The target is a YcfA family protein from Thermaceae.

Target sequence: MGQLRVPTLREFRKYLKRNGFVRLPKRGKGDHEVWQNPDTGKQLTVDGLNSKRPGVGLFKAMLHQAGLGEEDFR

Starting antibody Fv, numbered sequentially along each chain: VH: QVQLQESGPGLVKPSQTLSLTCTVSGGSSSGGTYWDSWIRQPPGKGLEWIGVIINGETTFYSPSLKSRVSISWDTSKNQFSLKLSSVTPADTAVYYCARKSSDSSDELRHYWGQGTMVTVSS VL: QSALTQPPSVSGTPGQSVTISCAGANNNGGGYKYVSWYQQLPGTAPKLMIYKTNERPSGIPDRFSGSKSGNTASLTISGLQAEDEADYYCASRPTPDVYVFGTGTKLTVL

Co-folded model of the target and the binder:
């Protein structure tokens, strides 16, 4: 089993789109950037600049909320 | 129990704007999401997706119709609407509204209206 | 992007299995990942039978099953019953924000 490679948020956002998620823009200050998959019913928030890498724990939590496994990042 | 009901004129003249409303009744969901769609079916033909409004705000349309279509939400009436401009007889169809929703439990629910026939004729 | 193509008609006898194909679900570039199937009884709105390619909503009998191999999705109806006579549509997304229906298949139960 390979080590978990944490992507940048740019790479992760592209991965979500490739996996069927649509980004809903923020409605105002304090709102989160929401991504939804209309085929699975999964949703998650993604916060932060495209150049940032999330911490490992947050990244795993986002994958879990998206209903996605870690295989593509090993 | 969520119910959807289409309403609007059954006859529209060519070049006019077709306007339909889908009234959503029953059910309540906080923290959930709503994908509210319009679909049409010409007589004797297949289903055609027209577009969607997501959470009453974000719209996406079929590429073949996007120049003529708009979908909107009215919070006060709990309704979403279709406007299709510059209609021709080719726009004659049964028009369905549909809602796809999920709540915090991630259970996906799918609802359809009964459909309403719209004829475009002089 | 390719239209989803279905046979215009299929038939079967009660108790048999039938399969309806949905071609053109090309997963290049991330599109068409999941396929849904709808049943439309005469004079009624479509009803969702399969989502996420192979999952059934609550209340749908397990004799309805879905699969996808390569660019082709399939709906299989086992233990065919007279009430299954209907039109069937596959549907999917070429991009996450666009939805398309297949050409439709009339199922006749002989």
């Amino acid at each position: 089993m390979g080590q978990l490679r944490v992507p940048t948020l740019r790479e992760f956002r592209k991965y979500l789109k490739r996996n069927g998620f649509v980004r809903l823009p923020k409605r105002g200050k304090g709102d989160h950037e929401v991504w939804q998959n209309p085929d699975t019913g999964k949703q998650l928030t993604v916060d932060g600049l495209n150049s940032k890498r999330p911490g490992v724990g947050l990244f795993k939590a986002m994958l879990h909320q998206a209903g996605l496994g870690e295989e593509d990042f090993r | 129990q969520v119910q959807l009901q289409e309403s609007g004129p059954g006859l529209v003249k060519p070049s006019q704007t077709l306007s339909l409303t889908c009234t959503v009744s029953g059910g309540s969901s906080s923290g959930g999401t709503y994908w509210d769609s319009w679909i049409r079916q010409p007589p004797g033909k297949g289903l055609e997706w027209i577009g969607v409004i997501i959470n009453g705000e974000t719209t996406f349309y079929s590429p073949s119709l996007k120049s003529r279509v708009s979908i909107s939400w009215d919070t006060s009436k709990n309704q979403f609407s279709l406007k299709l401009s510059s209609v021709t007889p080719a726009d004659t169809a049964v028009y369905y509204c549909a809602r796809k929703s999920s709540d915090s439990s991630d259970e996906l629910r799918h609802y359809w209206g009964q459909g309403t026939m719209v004829t475009v004729s002089s | 992007q390719s239209a989803l193509t279905q046979p215009p008609s299929v038939s079967g006898t009660p108790g048999q299995s039938v399969t309806i194909s949905c071609a053109g679900a090309n997963n290049n570039g991330g599109g068409y990942k999941y396929v849904s199937w709808y049943q439309q009884l005469p004079g009624t709105a479509p009803k969702l039978m399969i989502y996420k390619t192979n999952e059934r909503p609550s209340g749908i009998p397990d004799r309805f099953s879905g699969s996808k191999s390569g660019n082709t999705a399939s709906l299989t109806i086992s233990g065919l019953q007279a009430e299954d006579e209907a039109d069937y549509y596959c549907a999917s997304r070429p991009t996450p924000d666009v939805y398309v229906f297949g050409t439709g298949t009339k199922l006749t139960v002989l």

All structures and binding changes here come from a computational model that assesses predicted interfaces, and none has been measured.

## Trial 1: VH 108 and VL 34

Problem: The starting Fv is the first working design. What does VH L108Y + VL Y34W do to it?

Solution: The modelled interface deteriorates, and neither substitution is kept. In CDR-H3, VH L108 lies against target D39 and G41, while tyrosine covers the whole turn from P38 to G41. VH S102 also gains a hydrogen bond to the target G41 backbone. In CDR-L1, however, VL W34 abandons target D39 and T40 for N19. That departure may outweigh the gains, though the two substitutions are not tested separately.

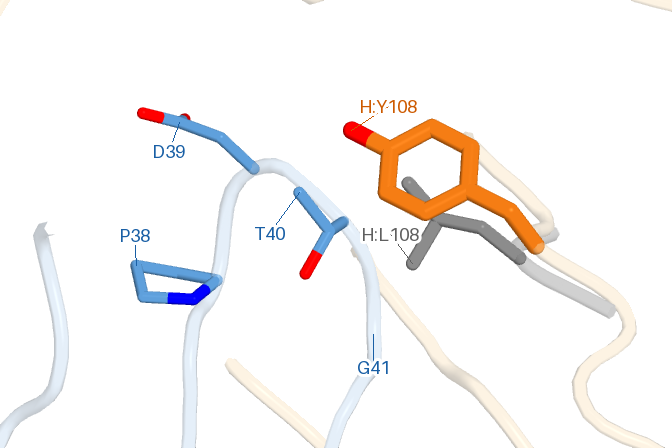
VH L108Y beside target P38, D39, T40 and G41, with the old side chain gray, the new one orange and target residues blue. Here and below, any dashes link polar atoms that lie close in one sampled model; the text follows the consensus of the predictions, so the two can differ.

## Trial 2: VL 34 and 51

Problem: How does VL Y34F + Y51H compare with the working design?

Solution: Predicted affinity is about the same, so the working design stands. VL F34 rests on target D39 and T40 just as tyrosine does, suggesting that the ring matters more than its hydroxyl. The framework residue VL Y51 only grazes target D39, so little seems lost when histidine makes no lasting contact.

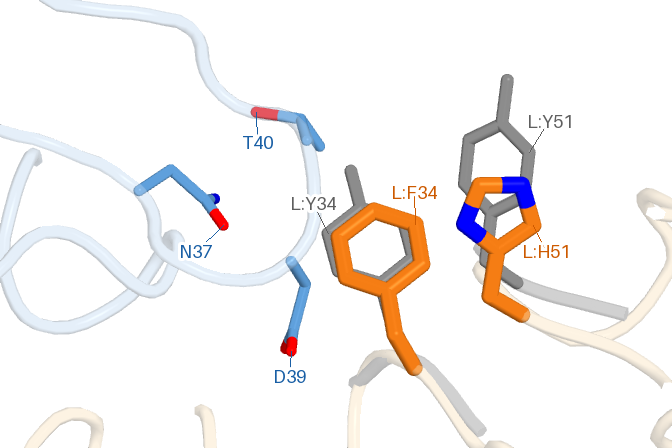
VL Y34F + Y51H with target N37, D39 and T40.

## Trial 3: VL 30 and 34

Problem: What follows from VL G30F + Y34R, both in CDR-L1?

Solution: The predicted effect is negative, and the pair is dropped. VL G30 sits at the fringe of target R18, and phenylalanine finds no stable partner. VL R34 keeps the contacts with target D39 and T40 and adds a hydrogen bond to the N19 backbone, while VL K33 loses its own bond to that residue. A flexible arginine may replace the ring poorly, or the loop may need the freedom of glycine.

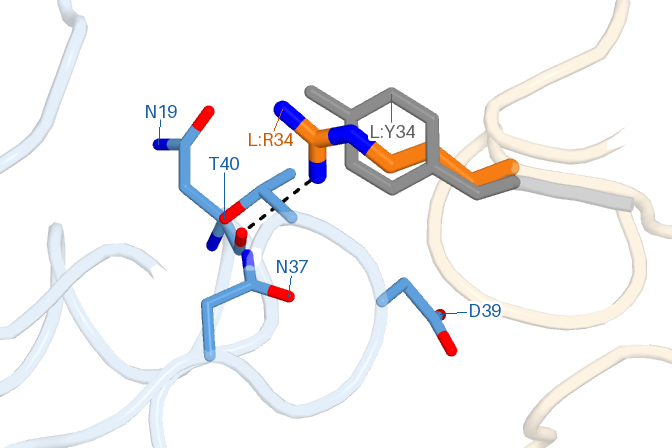
VL Y34R with target N19, N37, D39 and T40.

## Trial 4: VH 31 and 106

Problem: What is the effect of VH G31S + D106E?

Solution: The modelled interface is essentially unchanged, and the pair is not adopted. VH 31, in CDR-H1, has no regular target contact as either residue. VH D106, in CDR-H3, skims target T40, G41 and K42, and the longer glutamate forms a salt bridge with K42. Salt bridges at an interface's edge compete with water, which may be why this one brings no evident gain.

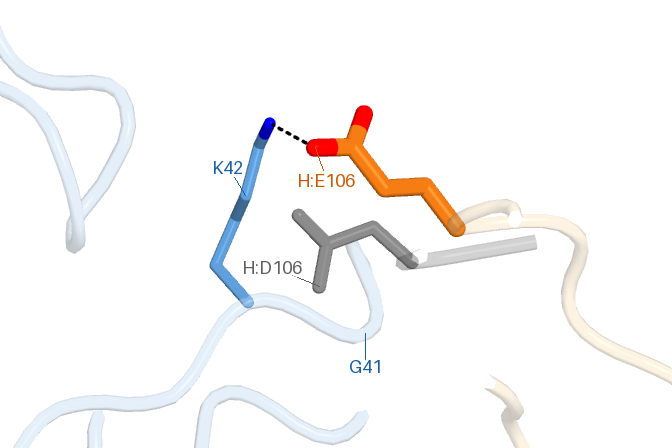
VH D106E near target G41 and K42.

## Trial 5: VH 33 and VL 93

Problem: How does the design respond to VH T33I + VL R93I?

Solution: This pair is computed to be unfavorable and is discarded. In CDR-H1, VH I33 extends threonine's contact with target Q36 to G41 and Q43. In CDR-L3, VL I93 still meets target P38 but cannot form arginine's salt bridge with D39. VL P96 also loses target G20 and F21. Leaving the aspartate without this charged partner is a plausible cost.

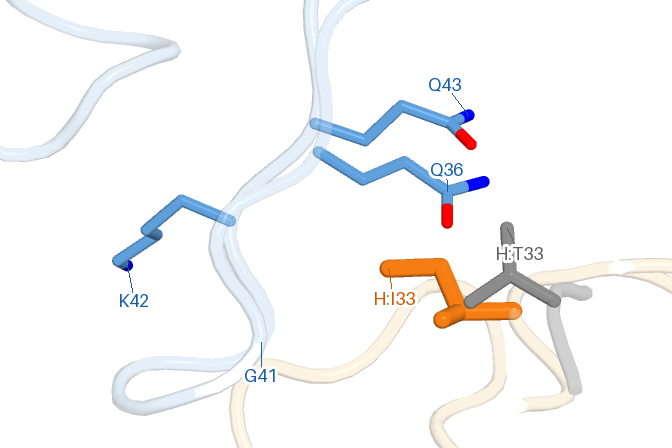
VH T33I with target Q36, G41, K42 and Q43.

## Trial 6: VH 55 and VL 96

Problem: Where does VH N55F + VL P96K leave predicted affinity?

Solution: Predicted affinity is lower, so the working design is retained. VH N55, in CDR-H2, only brushes target L24 and Q36, whereas phenylalanine contacts P25 and R27, with a backbone hydrogen bond to R27. Elsewhere, VH T33 reaches target L24 and VL R93 bonds to the target G20 backbone. But VL P96, in CDR-L3, nestles against target K17, G20, F21 and V22, and lysine keeps only faint contact with the last two. Proline's compact, rigid ring probably suits this largely nonpolar patch better.

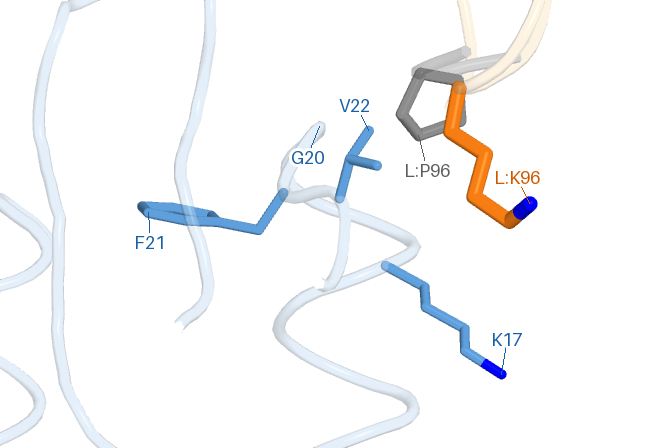
VL P96K with target K17, G20, F21 and V22.

## Trial 7: VH 35 and 60

Problem: What happens with VH W35Y + F60L?

Solution: The predicted effect is negative, and the pair is set aside. In CDR-H1, VH Y35 preserves tryptophan's hydrogen bond to target Q36 and its contact with P38, but lets go of V22. In CDR-H2, VH F60 also leans on target V22, which leucine does not. VL P96 loses target F21 as well. Shrinking both side chains together may leave this hydrophobic patch too bare.

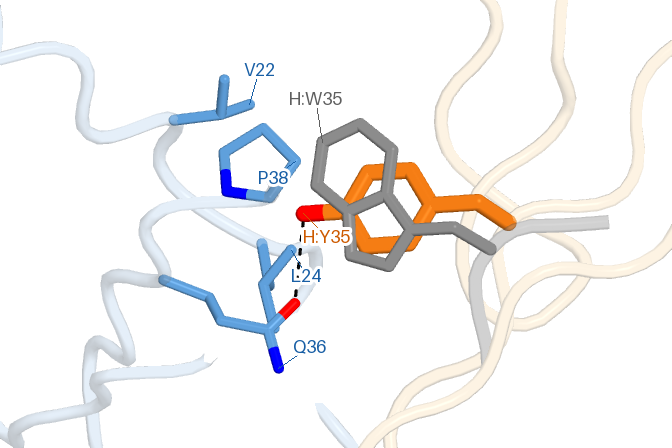
VH W35Y with target V22, L24, Q36 and P38.

## Trial 8: VH 35 and 102

Problem: What happens with VH W35Y + S102I?

Solution: The modelled interface improves, and this becomes the working design. VH Y35 again holds target Q36 and P38 while releasing V22. In CDR-H3, VH S102 scarcely reaches target G41, but isoleucine fits against both P38 and G41. A branched nonpolar side chain plausibly suits a proline ring and the exposed backbone of a glycine. VL K33 loses its hydrogen bond to target N19, which thus seems dispensable. Comparison with trial 7 shows that the outcome of VH W35Y depends on the accompanying substitution.

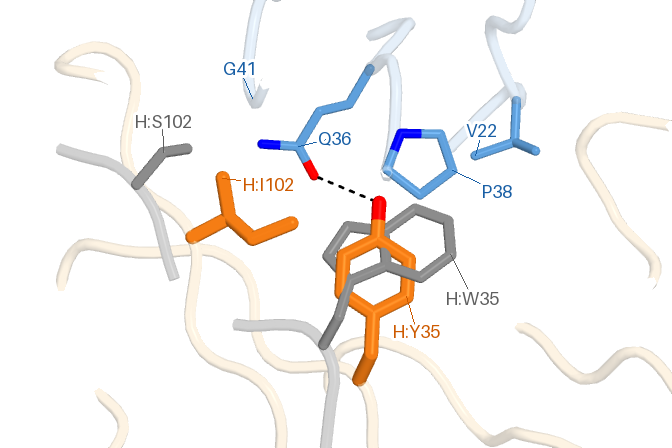
VH W35Y + S102I with target V22, Q36, P38 and G41.

## Trial 9: VH 31 and 32

Problem: How does VH G31S + G32S, in CDR-H1, affect the working design?

Solution: Predicted affinity is lower, and both glycines stay. Neither position holds a target contact before or after, so contacts do not explain the result. Since VH G31S belongs to a neutral pair in trial 4, the loop may need a backbone shape that glycine allows at VH 32.

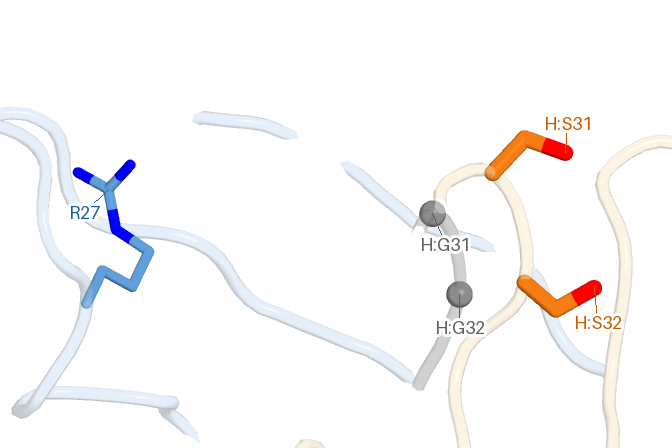
VH G31S + G32S with target R27.

## Trial 10: VH 58 and 106

Problem: What does VH T58S + D106G do?

Solution: The predicted effect is positive, and both substitutions join the working design. In CDR-H2, VH T58 now only skirts target R23, L24 and P25, whereas serine settles against P25. VH 106 stays marginal, with aspartate grazing target T40 and glycine grazing T40 and G41. Around them, VH I54 moves from target L24 to P25, VH T33 picks up L24, and VH Y35 gains V22. Smaller residues may let the loops seat more closely, but neither substitution can be credited alone.

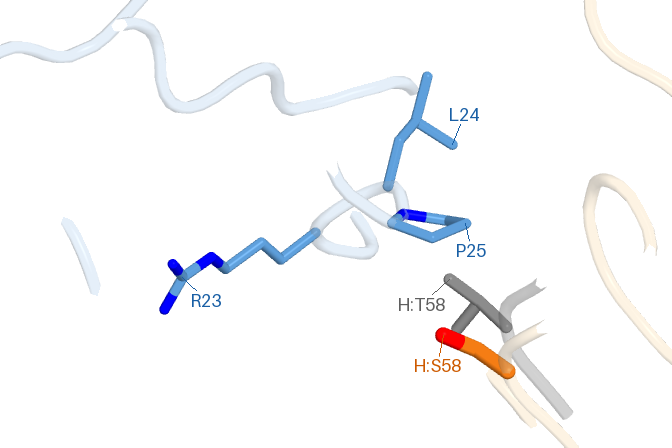
VH T58S with target R23, L24 and P25.

## Trial 11: VH 106 and VL 30

Problem: How does VH G106N + VL G30D fare?

Solution: The pair is computed to be unfavorable and is not carried forward. Both marginal contacts become firmer, with VH N106 against target G41 and VL D30 against target R18, though without a salt bridge. These contacts do not account for the decline. Losing glycine's flexibility, or partly burying polar groups without hydrogen bonds, could be responsible.

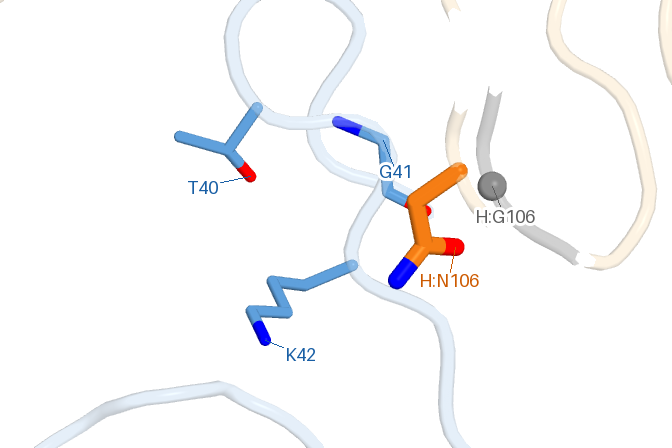
VH G106N with target T40, G41 and K42.

## Trial 12: VH 31 and 60

Problem: What results from VH G31S + F60Y?

Solution: Predicted affinity is level with that of the working design, which stays in place. VH 31 lies at the margin of target R27 as either residue. VH F60 no longer has a consistent target contact, and tyrosine only brushes V22 and R23. Both positions seem peripheral enough here to accept a modest change.

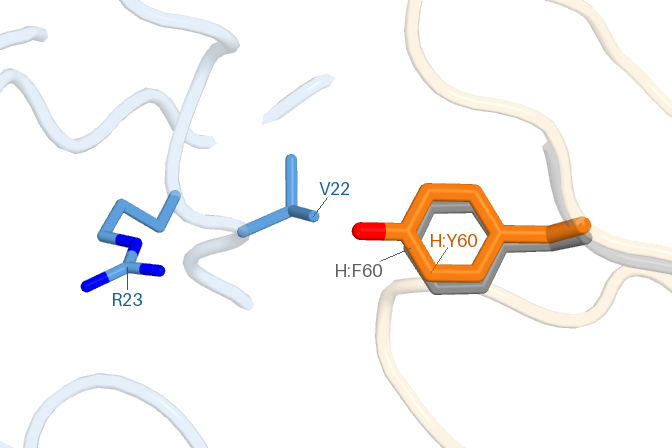
VH F60Y with target V22 and R23.

## Trial 13: VL 34 and 93

Problem: What is the outcome of VL Y34E + R93E?

Solution: The modelled interface deteriorates sharply, and the pair is rejected. Beforehand, VL Y34 covers target D39 and T40, while VL R93 lies against P38 and forms a salt bridge with D39. With the glutamates, the complex cannot be placed reliably, so new contacts are unknown. Repulsion is a likely cause, since two negative charges replace partners of an aspartate.

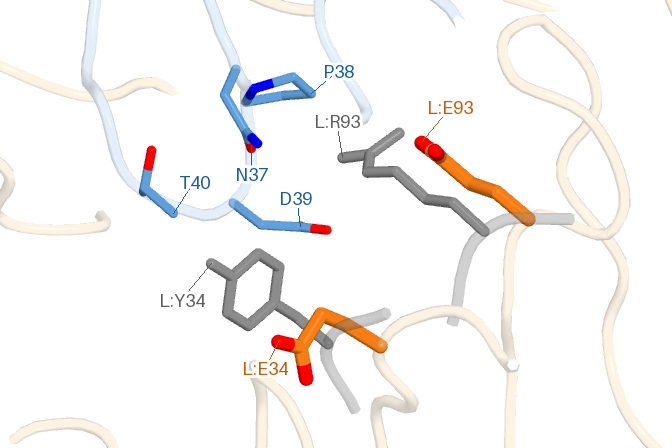
VL Y34E + R93E with target N37, P38, D39 and T40.

## Trial 14: VH 102 and VL 34

Problem: How does the design respond to VH I102S + VL Y34S?

Solution: The predicted effect is strongly negative, so the working design is kept. VH I102 spans target Q36, P38 and G41, while serine retains only a trace of contact with Q36. VL S34 keeps target D39 but loses T40, and VH T33 loses a hydrogen bond to target Q36. The serines are probably too small to enclose the turn. This supports a role for VH I102 without isolating it.

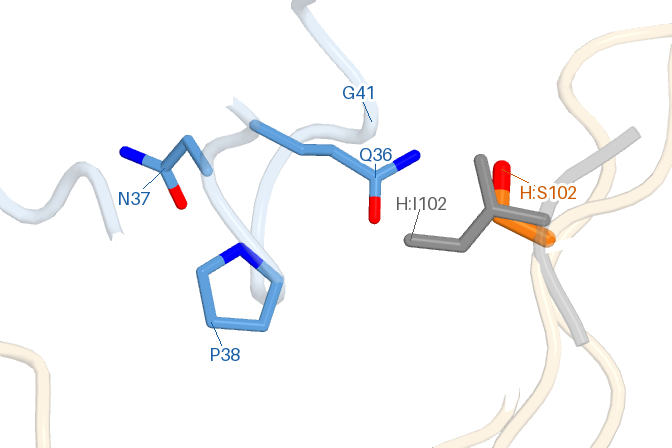
VH I102S with target Q36, N37, P38 and G41.

## Trial 15: VH 54 and 58

Problem: What follows from VH I54T + S58K, both in CDR-H2?

Solution: Predicted affinity is lower, and neither substitution is adopted. VH I54 presses against target P25, but threonine only skims L24 and P25. VH K58 keeps serine's contact with target P25 and adds a hydrogen bond to the R23 backbone, while VL P96 loses target F21. The new bond may not repay the lost nonpolar contact.

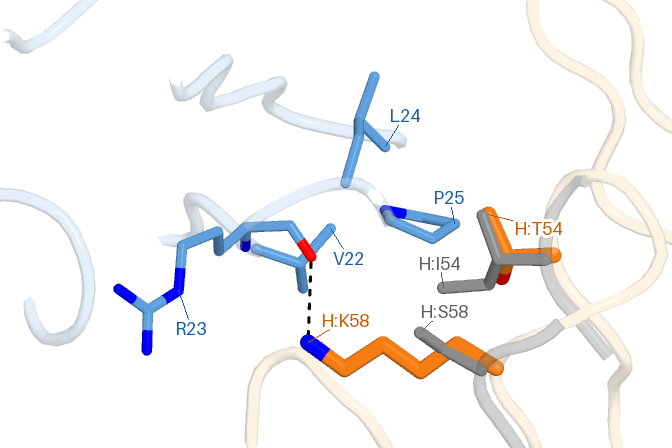
VH I54T + S58K with target V22, R23, L24 and P25.

## What the target wants

The best design is the working design from trial 10, carrying VH W35Y + T58S + S102I + D106G with VL unchanged. Its predicted affinity is much higher than that of the start, and its interface is modelled with confidence.

Final sequence: VH: QVQLQESGPGLVKPSQTLSLTCTVSGGSSSGGTYYDSWIRQPPGKGLEWIGVIINGESTFYSPSLKSRVSISWDTSKNQFSLKLSSVTPADTAVYYCARKSIDSSGELRHYWGQGTMVTVSS VL: QSALTQPPSVSGTPGQSVTISCAGANNNGGGYKYVSWYQQLPGTAPKLMIYKTNERPSGIPDRFSGSKSGNTASLTISGLQAEDEADYYCASRPTPDVYVFGTGTKLTVL

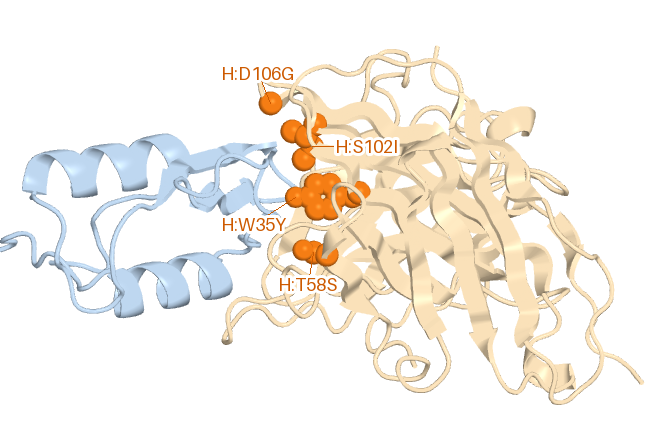
The final complex, with the target pale blue, the binder pale orange and side chains that differ from the start as orange spheres.

The predictions favor a binder that encloses the target's Q36 to G41 segment. Target D39 is best met by positive charge, supplied by salt bridges from VL R93 and VH K100, with VL K52 and VH L108 alongside. VL 34 suits a tyrosine or phenylalanine ring over target D39 and T40. VH 102 suits a nonpolar side chain such as isoleucine against target Q36, P38 and G41. VH T33 and Y35 provide hydrogen bonds to target Q36.

Beside this core, the predictions favor close, largely nonpolar contact: VL P96 on target K17, G20 and F21, VH Y35 on target V22, and VH I54 with a small S58 on target P25. Glycine appears preferable at VH 32, VH 106 and VL 30, although all this evidence comes from paired substitutions.

Above all, the predictions argue against placing acidic residues around target D39 or shrinking the side chains that flank its turn. Extra contacts at the rim do not by themselves raise predicted affinity, especially when a central contact is lost along the way.